# Reading an antibody interface with phosphinothricin acetyltransferase

The target is phosphinothricin acetyltransferase from Alkalihalobacillus.

Target sequence: MMYNIRQMIRSDWNEVKEIYRLGIETGNATFEKEVPSYESFVSNAVLECTLVATDEAGIQGWCKLNKSSNRYVYRGLGEVSTYVHPREKGKGLGDLLVHTLTQTSEENGFWTLSAGIFPENVASIKLHSKHGFEEVGVRKRVGQMQNGQWRDVILFERRSGRVGV

Starting antibody Fv: VH: EVQLVQSGAEVKKPGSSVKVSCKASGGKKVALTISWVRQAPGQGLEWMGAINIYFEVTNYAQKFQGRVTITADESTSTAYMELSSLRSEDTAVYYCARRMVYTYALAYWGQGTLVTVSS VL: NFMLTQPHSVSESPGKTVTISCTRSSGSIGDSAVQWYQQRPGSAPTTVIYENNKRPSGVPDRFSGSIDSSSNSASLTISGLKTEDEADYYCQSYDNSLNTFVFGGGTKLTVL

Folding the sequences together gives this model.
Amino acid sequence: MMYNIRQMIRSDWNEVKEIYRLGIETGNATFEKEVPSYESFVSNAVLECTLVATDEAGIQGWCKLNKSSNRYVYRGLGEVSTYVHPREKGKGLGDLLVHTLTQTSEENGFWTLSAGIFPENVASIKLHSKHGFEEVGVRKRVGQMQNGQWRDVILFERRSGRVGV
Amino acid sequence: EVQLVQSGAEVKKPGSSVKVSCKASGGKKVALTISWVRQAPGQGLEWMGAINIYFEVTNYAQKFQGRVTITADESTSTAYMELSSLRSEDTAVYYCARRMVYTYALAYWGQGTLVTVSS
Amino acid sequence: NFMLTQPHSVSESPGKTVTISCTRSSGSIGDSAVQWYQQRPGSAPTTVIYENNKRPSGVPDRFSGSIDSSSNSASLTISGLKTEDEADYYCQSYDNSLNTFVFGGGTKLTVL
């Protein structure tokens, strides 16, 4: 299966929103209870590092780099979000998205990427570890799900060997 | 090569509106943000606002909030700046400018559009 | 929301060195990068310094930029001054809290 990765545009939002909604429904991808507005989605995004994966049927996944801080000293820090449509699971799309986002982030001056991953999301843990992210710690009971359940988050980071060296 | 081409000079009466266009061409198709900067005769540069053409995200300088509307047409890579309720103080050269990737440096400038507001 | 203050004018003889200051009114000069633009009469501005101290391709190395946290300011320094350097110069920074661009008032450089 061949996927094309390109920069997101506004007209992609309905498809991106649907994949995001499906990710929220899993209960293992995010604390969010509902998809944010387009305005909220783009407000903290590194627009140059907001990408979609397409095939002949349309958009099948997306990834986004979120700004970690407004402080200039941390301008090279970004938080990764990656979502794959459930029907495209197990086809290497996650690998392609994380790889492409990592390369794009370095081209845009980012020297450290982070990801917060639920311990129960074993697939995401394996994916990020494969792409050079290392566990830096566990944030115990750091967030509460809508149903009242407390969740741990494992913090992963990847330091570029090319930017800021 | 990155180019920004603006619409031609305009003469307007007080109380009316003006809409200036800026067509971007060349360069990478990475998220394109166009800023609008004006310069009154003998005065300095004044940033008015910006739009990202592909995401349609806008920001406005507080001074112009409510009077300026910045829009875009993704299909033609064109940004538009509309300034309403014109006064004689709005007489200026209006520039569009594009930032350099990774920075807030406005590296690419249009040729400027003279807008004259006179009775 | 901060302001950038520049001297209204500076003058110096060919071959000498001139420094144009750009003082930030609130917050730290290091909170955001500073750019410098040159503008000749009738022309659009051009970038001579970006990211505090970097030169675009084609800008002579006699143009340099710096920041100073103790005075909360940026400086553009032009050494080996030439008559062609006579222009208006603007500093610019970015307000991260408002997501706005901030320009200094401009400095007219006269080369005597």

Every structure and binding effect described here is a computational prediction, not a measurement.

## VH loops near target Arg10 and Asn108

The first design carries Y54G in VH (numbering is sequential along each chain). Tyr54, in CDR-H2, rests against target Ile9 and shares a backbone-to-backbone hydrogen bond with target Arg10. After Y54G, the binder shows a predicted gain in affinity over the start.

Glycine keeps the hydrogen bond, which needs no side chain. Nearby, VH Val30 meets target Gln7, while VH Ala31 leaves target Leu47. Removing the ring may let the loops settle more comfortably. This design becomes the baseline.

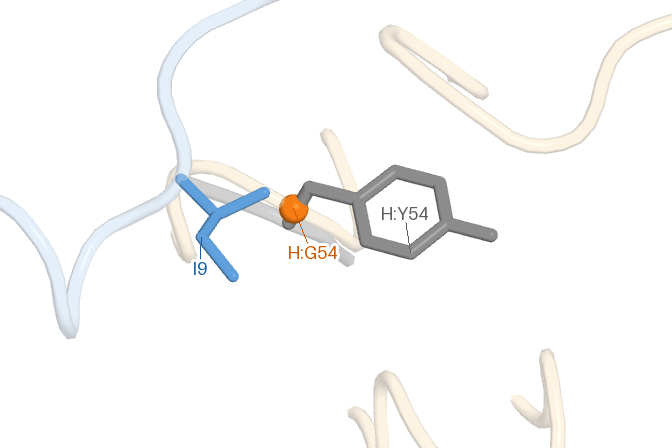
VH Y54G beside target Ile9, with the old side chain gray, the new one orange and the target's residues blue. In every panel, a dashed line is a polar contact in that particular model; only those that persist from model to model count as bonds in the text.

VH Y102L replaces a CDR-H3 tyrosine that lies against target Glu107, Asn108 and Gly109. The modelled complex holds about as tightly as the baseline. Leucine still covers Asn108 and Gly109, suggesting that an aromatic ring is optional here. The baseline keeps Tyr102.

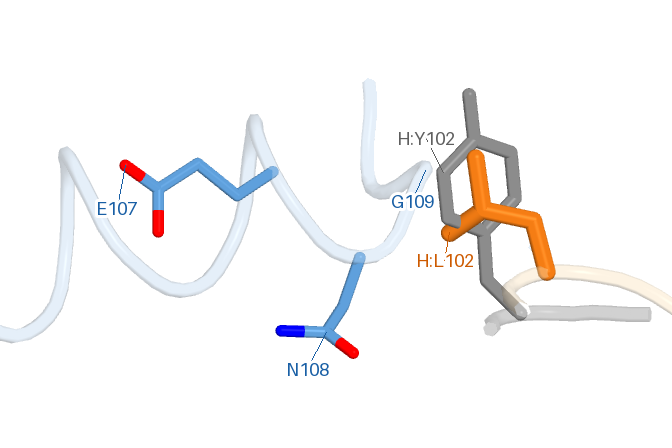
VH Y102L with target Glu107, Asn108 and Gly109.

## The VL loops and the edge of CDR-H2

VL D31V changes a CDR-L1 aspartate that only grazes target Tyr72. For this variant, predicted affinity falls sharply. Valine grazes the same residue, so the contacts do not explain the loss.

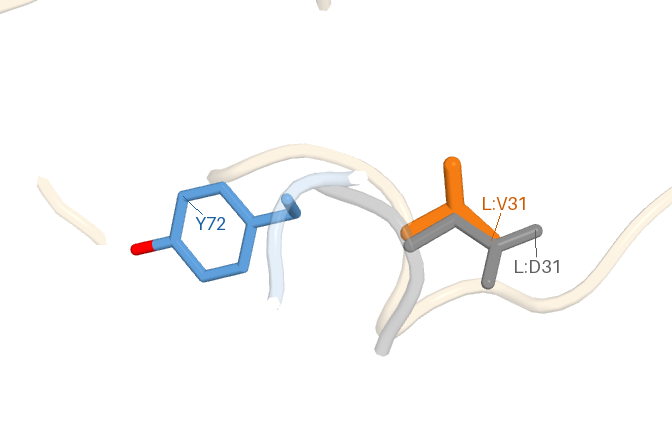
VL D31V beside target Tyr72.

VH V57Y enlarges a CDR-H2 residue that sits against target Val42. The substitution is predicted to disfavor binding. Tyrosine reaches target Glu39 and Ser43 as well as Val42, but its bulk may be awkward at this spot. Touching more of the target need not mean fitting it better.

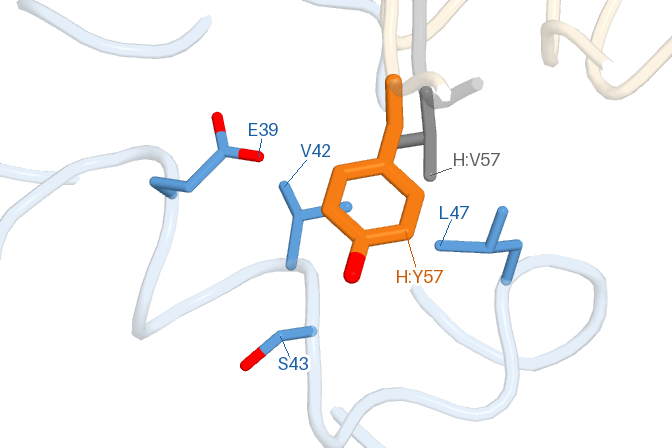
VH V57Y with target Glu39, Val42, Ser43 and Leu47.

VL N99W replaces a CDR-L3 asparagine in faint contact with target Lys67. The computed verdict is probably a worse binder. Tryptophan finds no lasting partner on the target, so it may add a large hydrophobic surface with nowhere to bury it.

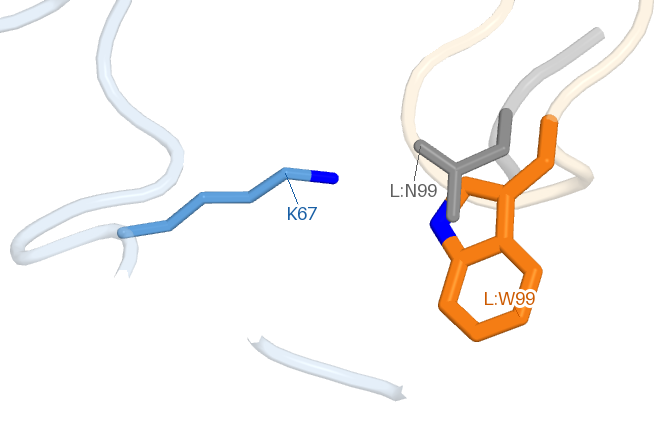
VL N99W near target Lys67.

VL S32W alters a CDR-L1 serine that brushes target Tyr72. After this substitution, the binder is expected to roughly match the baseline in affinity. Tryptophan leans on Tyr72, but VL Glu51 loses its hydrogen bond to that same tyrosine. The two effects may cancel, and Ser32 stays.

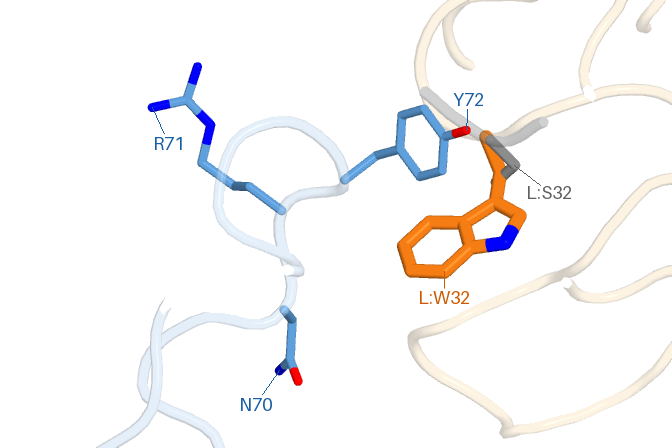
VL S32W with target Asn70, Arg71 and Tyr72.

VL S32V gives that serine's place beside target Tyr72 to a small, branched side chain. The resulting complex is predicted to hold less tightly than the baseline. Valine makes no steady contact with the target. It plausibly sacrifices serine's polarity without having tryptophan's reach to compensate.

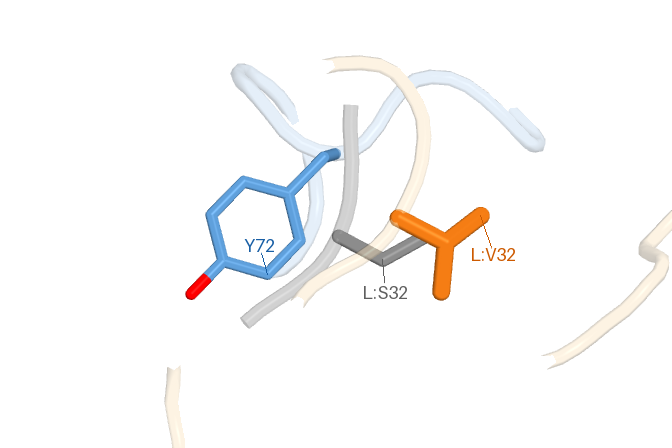
VL S32V beside target Tyr72.

## The aromatic residues of VH

VH Y102H puts a smaller, polar ring where tyrosine meets target Glu107, Asn108 and Gly109. Computed affinity stays about level. Histidine rests on Asn108 and hydrogen-bonds to the backbone of Glu107 and Asn108, which may make up for its smaller surface. The baseline is unchanged.

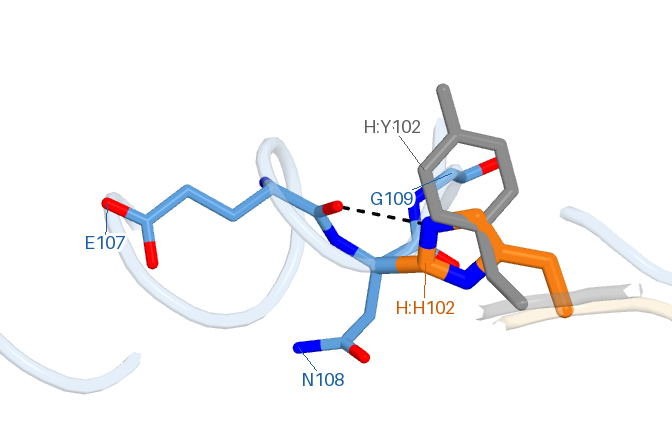
VH Y102H with target Glu107, Asn108 and Gly109.

VH F55S removes a CDR-H2 ring nestled among target Met8, Val42, Leu47 and Thr50. Phe55 also makes a backbone hydrogen bond to target Tyr38. The substitution strongly disfavors predicted binding. The antibody can no longer be placed reliably on the target, so new contacts cannot be read. Serine is probably too small and polar for this largely hydrophobic patch.

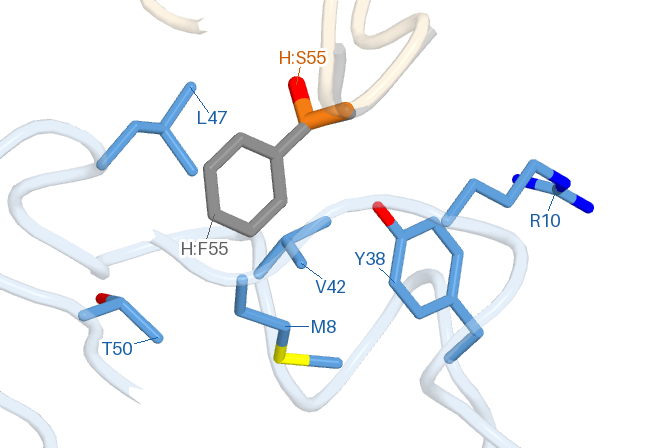
VH F55S with target Met8, Arg10, Tyr38, Val42, Leu47 and Thr50.

VH F55V+V57Y shrinks the same phenylalanine and enlarges the valine that shares target Val42 with it. By prediction, this is probably a much worse binder. Again the model settles on no trustworthy arrangement. V57Y is unfavorable alone, and the larger loss here suggests that valine at 55, though hydrophobic, cannot stand in for the ring.

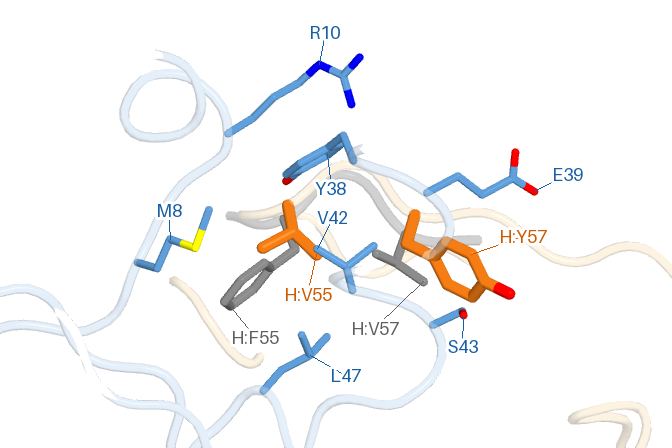
VH F55V+V57Y with target residues including Met8, Tyr38, Val42 and Leu47.

## CDR-H3 and its neighboring loops

VH V101G removes a CDR-H3 side chain that only skims target Glu107 and Asn108. After V101G, the binder shows a computed gain in affinity over the baseline.

Glycine has no persistent target contact, and VL Glu51 loses its hydrogen bond to target Tyr72, so the contacts do not account for the gain. Perhaps glycine's backbone freedom relieves strain in the loop. The baseline now carries VH Y54G+V101G.

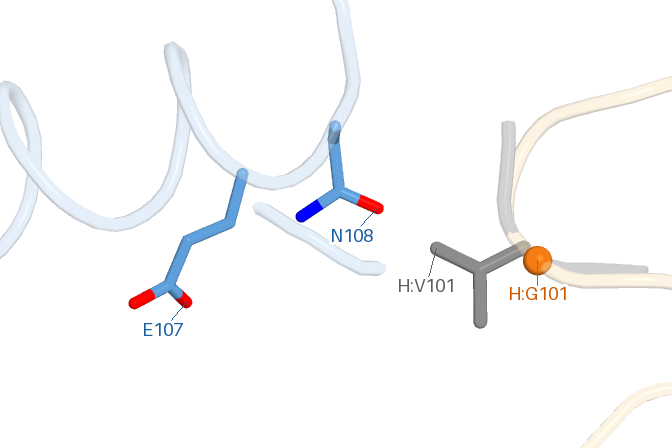
VH V101G near target Glu107 and Asn108.

VH Y102V shortens the adjacent tyrosine, which in this baseline touches target Asn108 and Gly109. The modelled complex is about as tight as before. Valine contacts target Glu48 and Asn108, while VL Glu51 gains a salt bridge to target Arg75. These rearranged contacts seem an even trade, and the substitution is not carried forward.

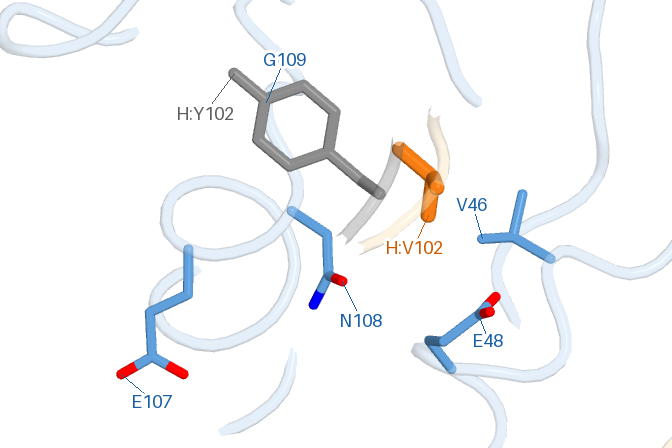
VH Y102V with target Val46, Glu48, Glu107, Asn108 and Gly109.

VH A31L+Y102D changes a CDR-H1 alanine in marginal contact with target Gln7, along with the tyrosine on target Asn108 and Gly109. For this pair, predicted affinity drops steeply.

Leu31 reaches target Gln7 and Glu48, while Asp102 scarcely meets target Glu107 and Asn108. A negative charge near those glutamates could be repelled, or leucine could crowd its site. Neither substitution is tested alone, so the loss cannot be assigned to one.

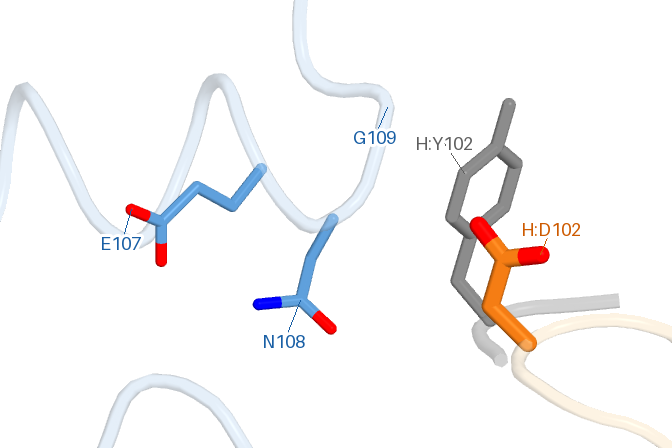
VH Y102D with target Glu107, Asn108 and Gly109.

VH F55I+Y102S replaces both the ring in the patch around target Met8 and Leu47 and the ring beside target Asn108. Together, the substitutions are predicted to disfavor binding heavily, and no dependable bound structure emerges. Their effects cannot be separated, although the result resembles those of the other designs lacking Phe55.

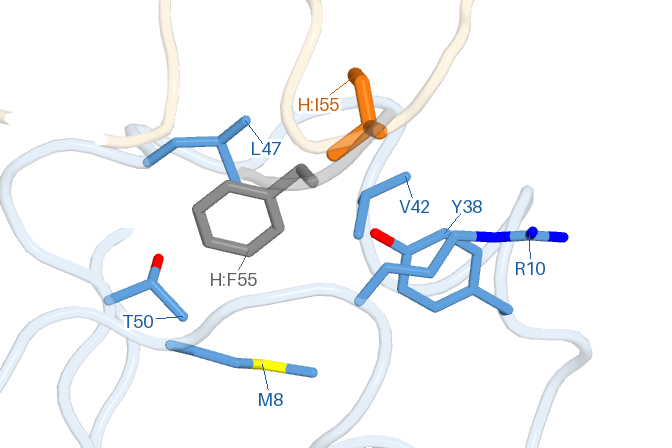
VH F55I with target Met8, Arg10, Tyr38, Val42, Leu47 and Thr50.

VH Y102Q swaps the tyrosine on target Asn108 and Gly109 for a flexible amide. The prediction marks it as probably a weaker binder. Glutamine retains only the Asn108 contact. Since leucine, valine and histidine are tolerated, this position may prefer a ring or a hydrophobic group to a mobile polar chain.

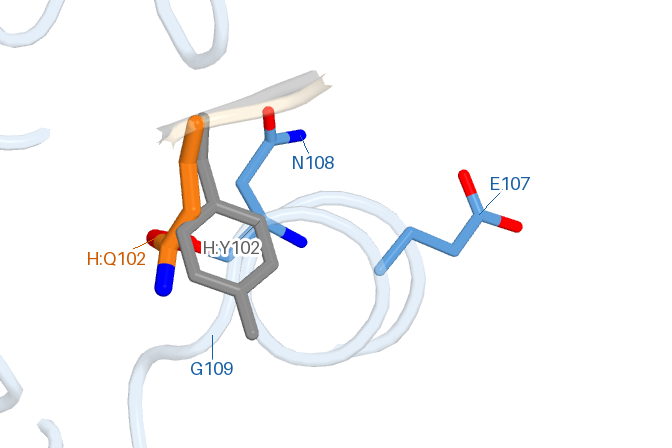
VH Y102Q with target Glu107, Asn108 and Gly109.

VH V30T+R99K pairs two conservative substitutions. Val30 in CDR-H1 lies against target Gln7, and Arg99 in CDR-H3 forms a salt bridge with target Glu48. After both changes, the binder is expected to gain affinity, and this design becomes the baseline.

Threonine keeps the Gln7 contact, and lysine keeps the salt bridge. VH Tyr102 leaves target Gly109 and picks up target Val46, Glu48 and Phe110. The slimmer lysine may make room for that shift, or threonine may better suit the polar Gln7, but the credit belongs to the pair.

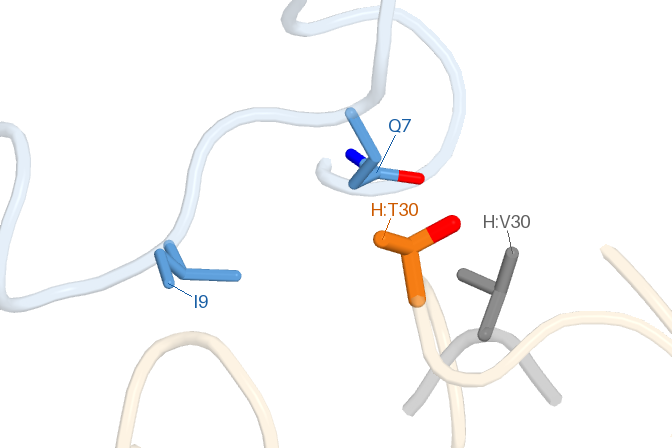
VH V30T with target Gln7 and Ile9.

## What the target wants from a binder

The best design of the series is VH V30T+Y54G+R99K+V101G with VL unchanged, and its predicted binding ranks far above that of the start.

Final sequences: VH: EVQLVQSGAEVKKPGSSVKVSCKASGGKKTALTISWVRQAPGQGLEWMGAINIGFEVTNYAQKFQGRVTITADESTSTAYMELSSLRSEDTAVYYCARKMGYTYALAYWGQGTLVTVSS VL: NFMLTQPHSVSESPGKTVTISCTRSSGSIGDSAVQWYQQRPGSAPTTVIYENNKRPSGVPDRFSGSIDSSSNSASLTISGLKTEDEADYYCQSYDNSLNTFVFGGGTKLTVL

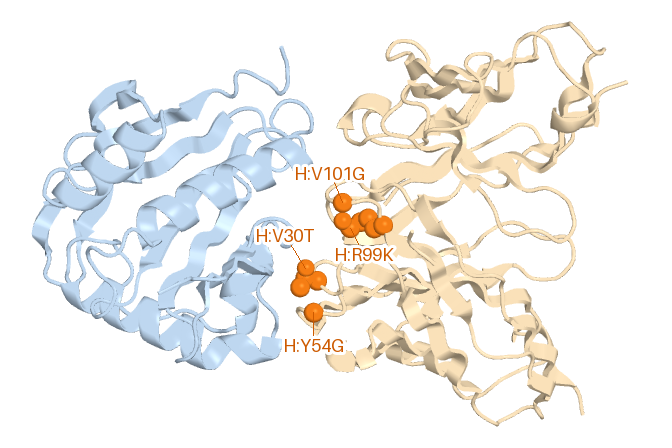
The whole final complex, with the target pale blue, the binder pale orange and the side chains that differ from the start as orange spheres.

The predictions favor an interface carried mainly by VH. Its apparent anchor is phenylalanine at VH 55, set among target Met8, Val42, Leu47 and Thr50. Beside it, they favor glycine at 54, whose backbone bonds to target Arg10, and a compact valine at 57. Threonine at VH 30 and alanine at VH 31 meet target Gln7 and Glu48, respectively.

In CDR-H3, the favored arrangement has a positive charge at 99 facing target Glu48, glycine at 101, and a ring or hydrophobic side chain at 102 against target Asn108. VL contributes through Ala33 on target Tyr72.

The predictions argue against replacing VH Phe55, putting tyrosine at VH 57, or placing glutamine, and possibly a negative charge, at VH 102. They also favor leaving VL Asp31, Ser32 and Asn99 polar: these residues hardly contact the target, yet the hydrophobic replacements tried there are neutral at best.